# Reshaping a minibinder against a Brassica RNase H domain

Our target is an RNase H type-1 domain-containing protein from Brassica, and the sequence here may be a single domain of it. The binding site runs across strands and a loop rich in hydrophobic side chains, bordered by helices that carry lysines.

Target sequence: MLCYVDGAWDAITRNCGTDGIFSGEGSRAYPDPISDSRRFVSSALMAECLAIRSAVMYAASLNIKSLVILSDSQSLVKLLKERGSVPALFGILFDIYHFSLLFDVIFFSYVPCLSNVMADSVAKLALSLLNLTSSNGV

Starting binder, 69 residues: NFSDIKFTDREAAILMEIFVFLLKFLKEEGDKMSEEEREDMIEDLETMAEMLKANYSDEEIKEFIEKNL

Modelled complex:
């Protein structure tokens, strides 16, 4: 299963499936990061981490054994690959690592500009399907 | 390990597009990246190439690389 995540998680369950996974759309709202280095995590980083937890738990509930997670957060992907932790994300990361044990393969990958790459790929696939059905009967 | 991953045709096509995008990004933006960032991306590219072999021949992967780089 291939899953890409967006910080606005409220629609991600509609994007999780055997054919491919696209995170849903939603509003992103986050305050400026708190300047305490031991405790600061941006709302965008936390939303991305929550989105990954939701994707992992959903795939686990479907008894999926192989999962690829794509994210545009380089720091979060590096943290997940190293099985690291930060205090602000501890409970979310604990859940991710706990449910990750249910998979035979789980892979986290950084993709810069992921939303643009995914939009182009979906549009290209949709256009190819329309052309295969021919005649542009719109 | 990575050869055990099964993708649908749609998922494999999207993964191929991402793979080519990352190769292009590394070629065009690699000098602006730290050595660690480049190494991490190269490692991910190697993993994605192994995953793609479940759905594409080595020749097909090579053709996508040549066509888009």

The binder meets this surface with an N-terminal loop and two helices. Every structure and outcome we discuss is a computed prediction, and none comes from an experiment. Each trial alters the running best and is compared with it, and only an improvement is carried forward.

## Trial 1: Phe21Tyr

We begin in the binder's first helix with Phe21Tyr, and the predicted effect is neutral. Either ring rests against target Val111, Pro112 and Val117. Tyrosine adds a hydrogen bond to the Pro112 backbone, perhaps only repaying the cost of taking its hydroxyl out of water. We keep phenylalanine.

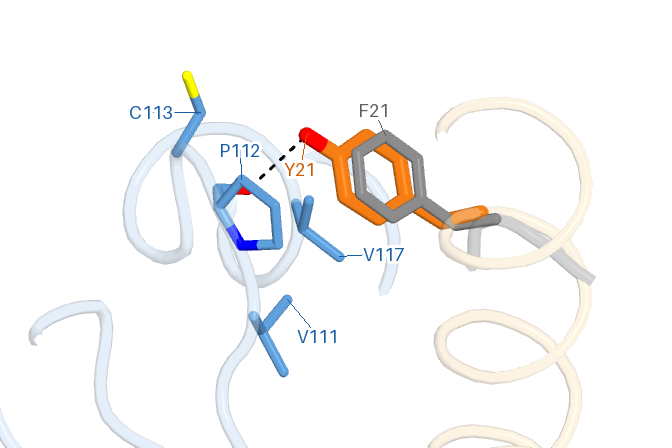
Phe21Tyr, with the old side chain in gray, the new one in orange, and target Val111, Pro112 and Val117 in blue. Here and below, any dashes link polar atoms that lie close in one sampled model; a bond that most other predictions lack is treated as absent in the text.

## Trial 2: Asp44Leu

In the second helix, Asp44Leu has a strongly negative predicted effect. The aspartate forms a salt bridge with target Lys81, hydrogen-bonds to Ser109 and lies against Phe107. With leucine, the binder cannot be placed reliably. A hydrocarbon side chain can make neither polar interaction, which probably contributes.

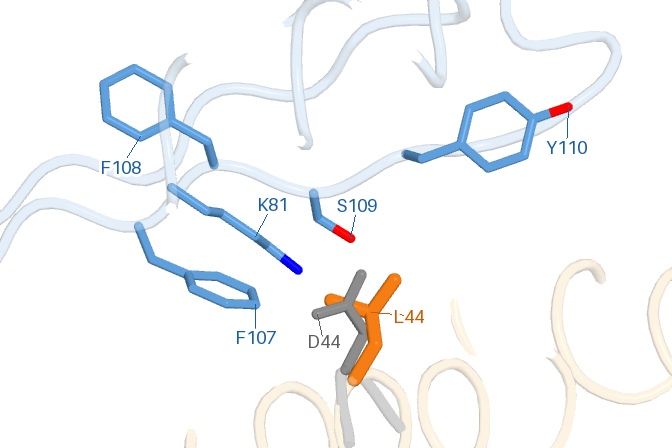
Asp44Leu laid onto the earlier pose, beside target Lys81, Phe107 and Ser109.

## Trial 3: Glu17Asn

For Glu17Asn, in the first helix, the predicted effect is positive. Glutamate makes a salt bridge with target Lys124, whereas the shorter, uncharged asparagine only grazes Ser121 and Lys124. Exposed salt bridges are often worth little, but these contacts do not explain the gain. Asn17 joins the running best.

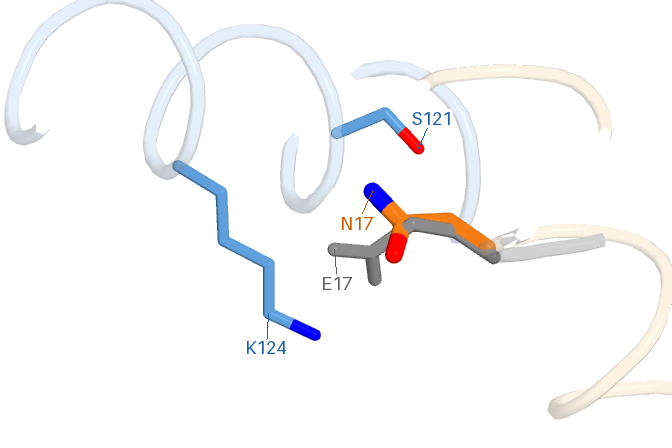
Glu17Asn with target Ser121 and Lys124.

## Trial 4: Phe21Leu and Met41Ile

Together, Phe21Leu and Met41Ile have a large negative predicted effect. Binder Phe21 covers target Val111, Pro112 and Val117, while Met41 reaches from the second helix to target Tyr110 and Pro112. The variant has no dependable binding arrangement. Shorter, branched side chains may fit poorly around the proline, though we cannot say which substitution is responsible.

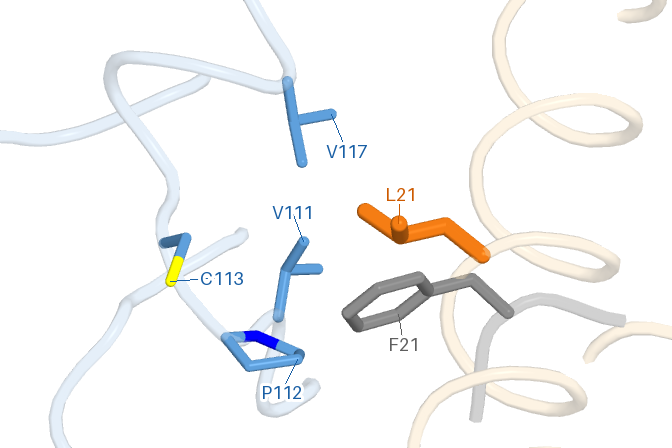
Phe21Leu near target Val111, Pro112 and Val117.

## Trial 5: Glu11Arg

Next comes Glu11Arg, in the first helix, and its predicted effect is sharply negative. Glutamate sits against target Met1, Leu2 and Gly20 and hydrogen-bonds to the Leu2 backbone. With arginine, the binder's position becomes uncertain. A longer side chain of opposite charge plausibly suits this niche badly.

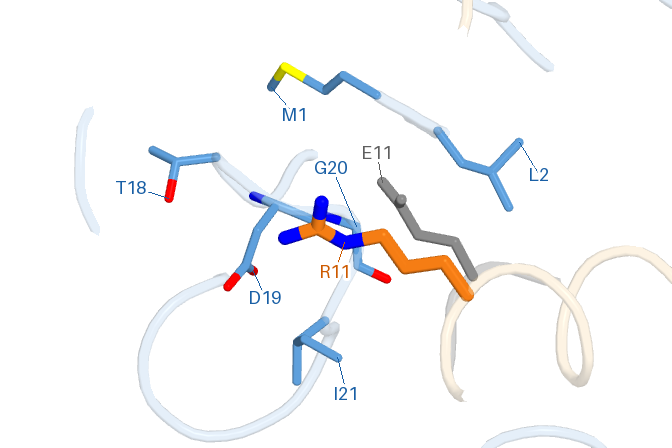
Glu11Arg superimposed on the earlier pose, with target Met1, Leu2 and Gly20.

## Trial 6: Ile18Phe

The predicted effect of Ile18Phe is also strongly negative. Isoleucine, on the first helix, contacts target Val111, and with phenylalanine no trustworthy complex emerges. Both are hydrophobic, so the likely trouble is shape: there may be too little room for a rigid ring.

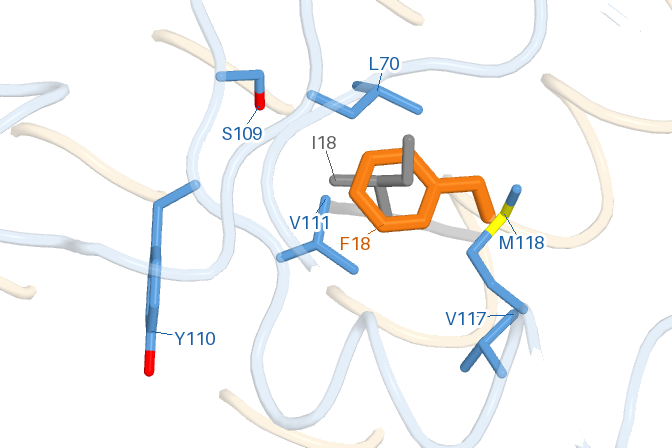
Ile18Phe among target Leu70, Val111, Val117 and Met118.

## Trial 7: Glu11Arg and Asp44Ile

Pairing Glu11Arg with Asp44Ile gives a large negative predicted effect. The original acids bond to the target's Leu2 backbone and to Lys81 and Ser109, respectively, and without them the binder finds no convincing placement. Arg11 is already damaging alone, so we learn little about Ile44 itself.

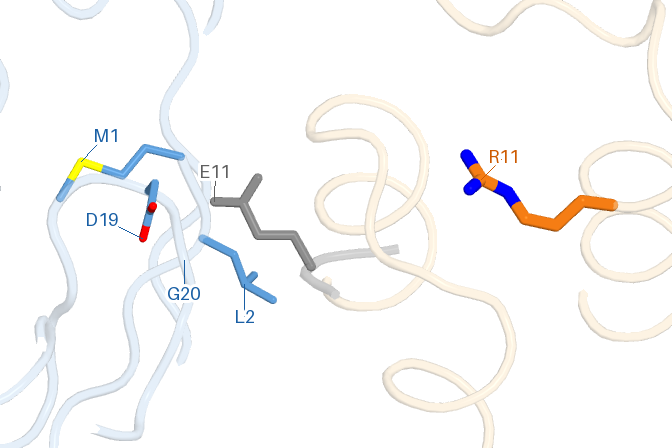
Glu11Arg laid onto the earlier pose, near target Met1, Leu2, Asp19 and Gly20.

## Trial 8: Leu45Ile and Thr47Ile

Now we make Leu45Ile and Thr47Ile in the second helix, and the predicted effect is positive. Position 45 has no persistent target contact in either form. Position 47 touches target Phe107 before and after, and replacing a hydroxyl with hydrocarbon may suit that ring better. Still, Ile45 could act through the binder's own fold, so the credit belongs to the pair. Both are carried forward.

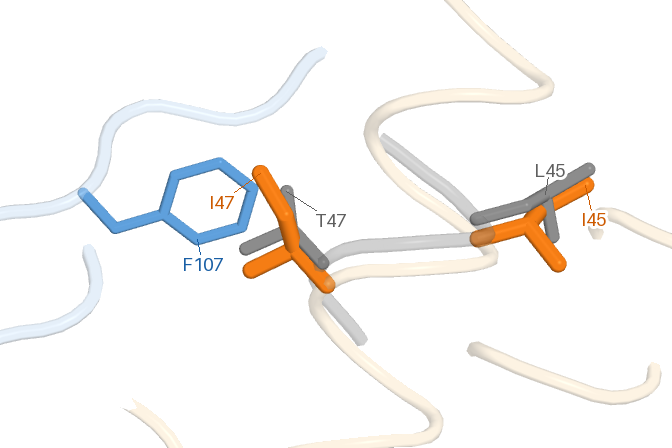
Thr47Ile and Leu45Ile with target Phe107.

## Trial 9: Leu15Tyr and Asp44His

With Leu15Tyr and Asp44His, the predicted effect is heavily negative. Binder Leu15, in the first helix, only brushes target Leu2, while binder Asp44 engages target Lys81, Phe107 and Ser109. The variant's docking is too uncertain to read. Losing the aspartate is a plausible cause, but the bulkier tyrosine may contribute.

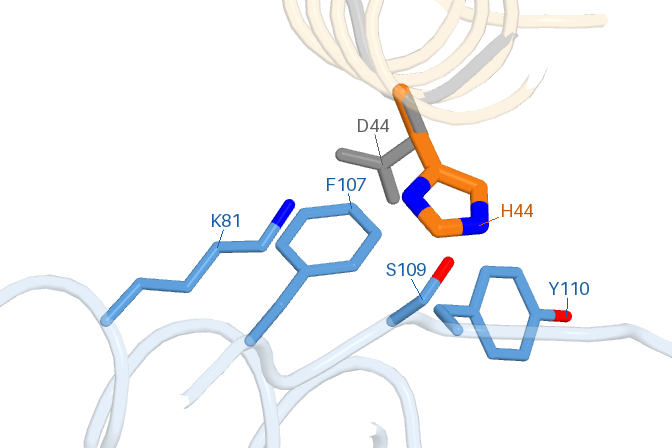
Asp44His overlaid on the earlier pose, with target Lys81, Phe107 and Ser109.

## Trial 10: Phe7Leu

Moving to the binder's N-terminal loop, we find a positive predicted effect for Phe7Leu. Phenylalanine leans on target Val68, while leucine merely skims Met1. Next door, the backbone of binder Lys6 gains a hydrogen bond to target Ser66. Binder Ile5 leaves that serine, and binder Asn17 loses a hydrogen bond to target Ser121. The smaller side chain may let the loop settle more favorably. Leu7 enters the running best.

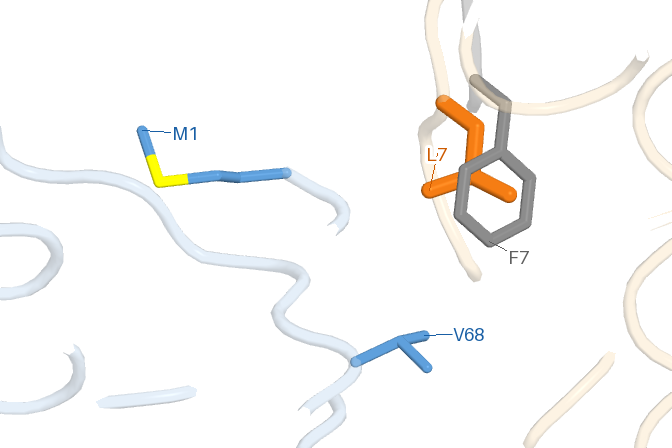
Phe7Leu beside target Met1 and Val68.

## Trial 11: Glu11Tyr

Glu11Tyr has a negative predicted effect. Tyrosine stays against target Met1 and Leu2, but hydrogen-bonds to the backbone of Asp19 and Gly20 in place of Leu2. The binder's loop also reverts, with Ile5 returning to target Ser66 and Lys6 losing its bond there. The new bonds apparently do not make up for the disturbance.

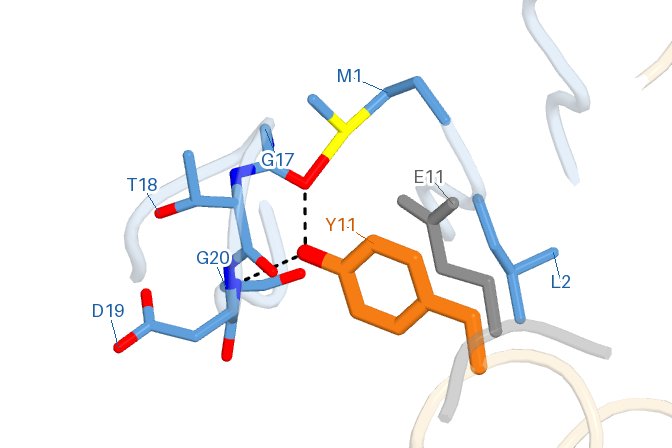
Glu11Tyr with target Met1, Leu2, Asp19 and Gly20.

## Trial 12: Ile14Leu

For Ile14Leu, in the first helix, the predicted effect is negligible. Both isomers contact target Leu2, Ser121 and Leu125, and leucine trades Met118 for Val122. Binder Glu11 loses its hydrogen bond to target Leu2, which suggests that this bond alone does not account for glutamate's value. Ile14 stays.

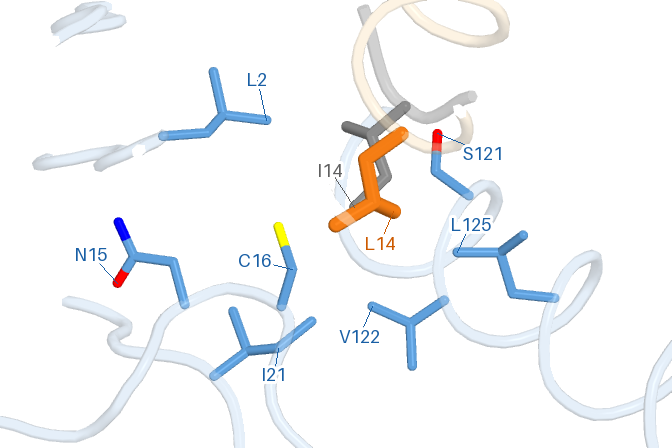
Ile14Leu among target Leu2, Ser121, Val122 and Leu125.

## Trial 13: Glu37Leu

On the second helix, Glu37Leu comes out neutral in the prediction. Leucine keeps glutamate's contact with target Gln74 and adds Tyr110, while binder Asp40 loses its salt bridge to target Lys78. Gain and loss may cancel, and the running best is unchanged.

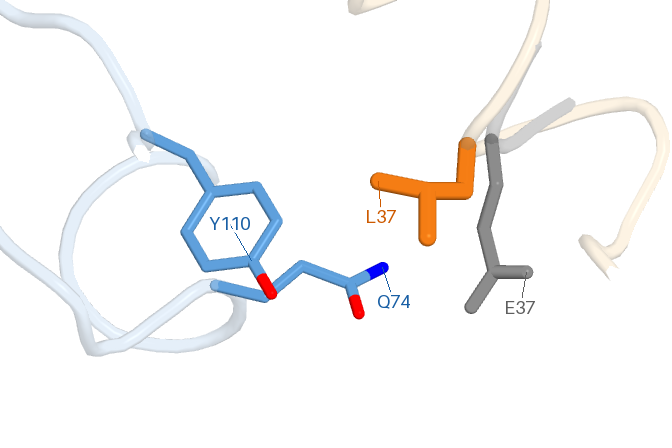
Glu37Leu next to target Gln74 and Tyr110.

## Trial 14: Asn17Arg and Met51Ile

Combining Asn17Arg with Met51Ile has no appreciable predicted effect. Arginine makes fuller contact than asparagine with target Ser121 and Lys124, and hydrogen-bonds to the Val138 backbone. In the second helix, position 51 keeps target Phe107 but loses Val68. The binder's loop gains packing, while its Asp40 loses the bridge to target Lys78. The substitutions may offset each other or may each matter little, and neither is kept.

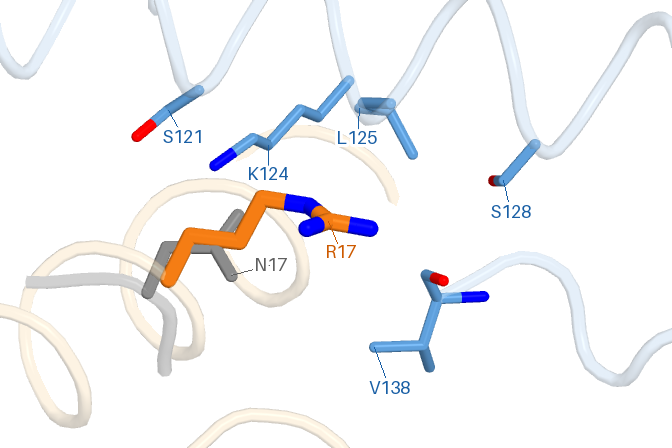
Asn17Arg with target Ser121, Lys124 and Val138.

## Trial 15: Ala13Gly and Asp44Glu

The predicted effect of Ala13Gly with Asp44Glu is strongly negative. Position 13 scarcely reaches target Leu125 either way. Glutamate retains the bonds to target Lys81 and Ser109, but lies against Ser109 rather than Phe107. The whole binder shifts, and its Phe2, Ile14 and Phe21 lose contact with target Val105, Ser121 and Val111, respectively. The longer acid may push the binder out of register, or glycine may loosen the first helix, and this trial cannot separate the two.

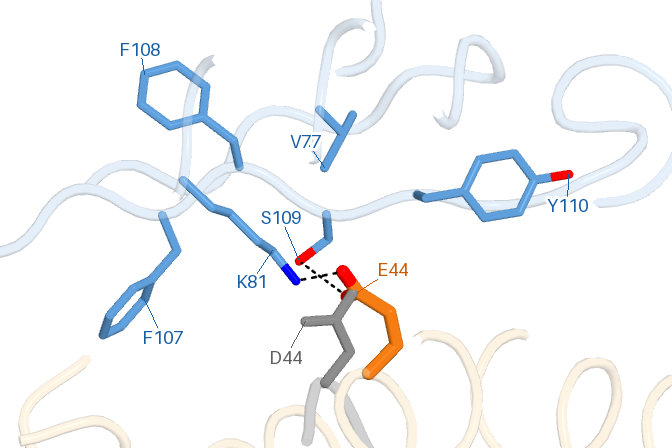
Asp44Glu beside target Lys81, Phe107 and Ser109.

## Trial 16: Leu7Trp

Back in the loop, Leu7Trp gives a negative predicted effect. Where leucine skims target Met1, tryptophan rests on Val68. Binder Ile5 returns to target Ser66, binder Lys6 loses its bond there, and binder Glu11 leaves target Met1. New hydrogen bonds from binder Asn17 to target Asp120 and Ser121 seem not to compensate. The loop's contacts resemble those with phenylalanine, suggesting that a ring here promotes a poorer arrangement.

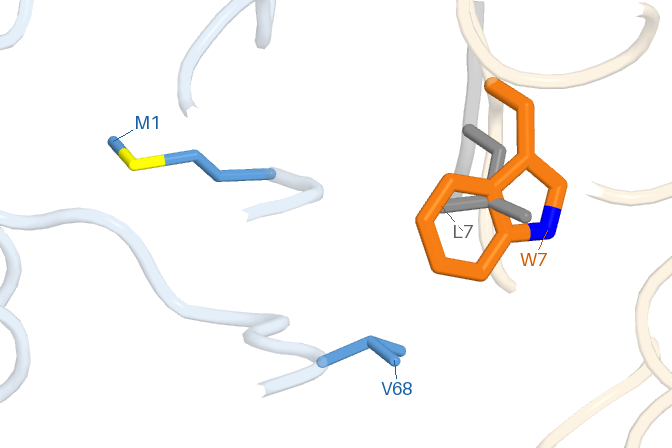
Leu7Trp near target Met1 and Val68.

## Trial 17: Glu11Phe

With Glu11Phe, the predicted effect is negative. The ring touches target Leu2 but gives up Met1 and the backbone hydrogen bond. Despite some new packing elsewhere, binder Lys6, Ile14 and Met51 lose their links to target Ser66, Leu2 and Phe107, respectively. As with tyrosine, bulk here appears to unsettle other contacts.

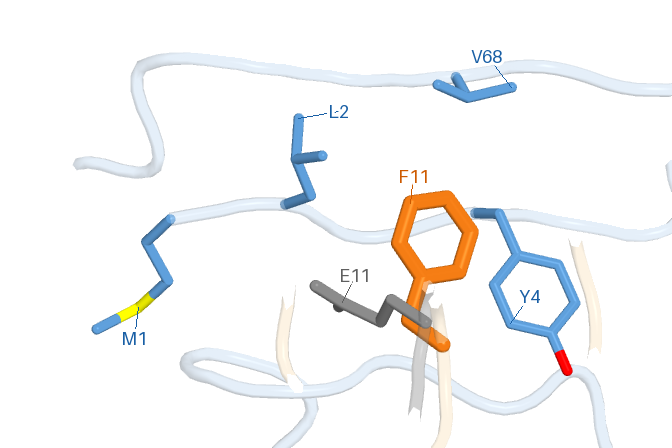
Glu11Phe with target Met1, Leu2, Tyr4 and Val68.

## Trial 18: Leu7Tyr

The substitution Leu7Tyr has a negative predicted effect. Leucine's faint contact with target Met1 becomes faint contact with Met1, Ser66 and Val68. Binder Asn17 gains hydrogen bonds, but again binder Lys6 loses target Ser66 and binder Glu11 loses target Met1. The Lys6 bond is absent with every aromatic residue tried at position 7, which points to the loop's arrangement as the cause. We keep leucine.

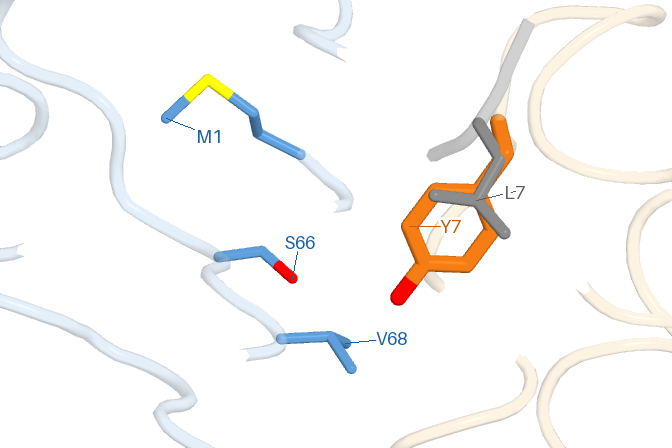
Leu7Tyr, with the old binder laid onto the new pose, near target Met1, Ser66 and Val68.

## The design with Phe7Leu, Glu17Asn, Leu45Ile and Thr47Ile

The overall best is the design from trial 10. Its predicted binding is far better than that of the start, and its interface is modelled with confidence.

Final sequence: NFSDIKLTDREAAILMNIFVFLLKFLKEEGDKMSEEEREDMIEDIEIMAEMLKANYSDEEIKEFIEKNL

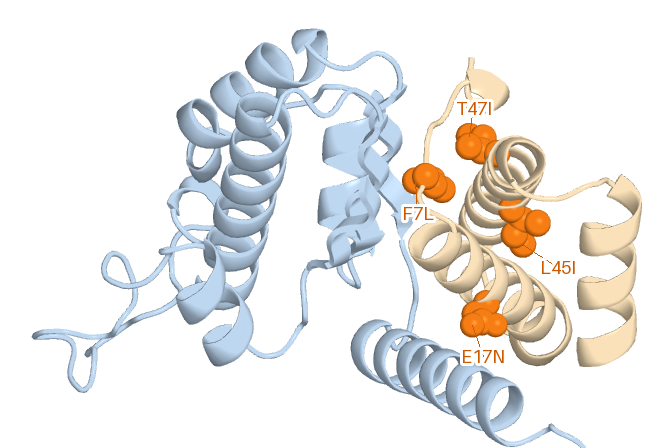
The final complex, with the target in pale blue, the binder in pale orange, and side chains that differ from the start as orange spheres.

## What this target wants from a binder

The predictions favor a broad hydrophobic face with well-placed acids. On the first helix, Ile14 meets target Leu2, Met118 and Leu125, while binder Ile18, Phe21, Leu22 and Phe25 cover the target's Val111 and Pro112. On the second, Met41 meets target Tyr110 and Pro112, and binder Ile47, Met48 and Met51 gather around target Phe107.

The favored acids are Asp44, facing target Lys81 and Ser109, and Glu11, beside the target's N-terminus. Every design replacing either fares worse, although only leucine is tried alone at position 44. At binder position 17, by contrast, asparagine is preferred to glutamate. In the loop, the predictions favor leucine at position 7, accompanied by a backbone hydrogen bond from Lys6 to target Ser66.

They tolerate Leu14, Tyr21 or Leu37 in the binder without rewarding them. They disfavor aromatic rings at positions 7 and 11, arginine at 11, phenylalanine at 18, and shortening Phe21 and Met41 together. Across this site, the predictions appear to favor side chains that fit without displacing their neighbors over those that simply add contacts.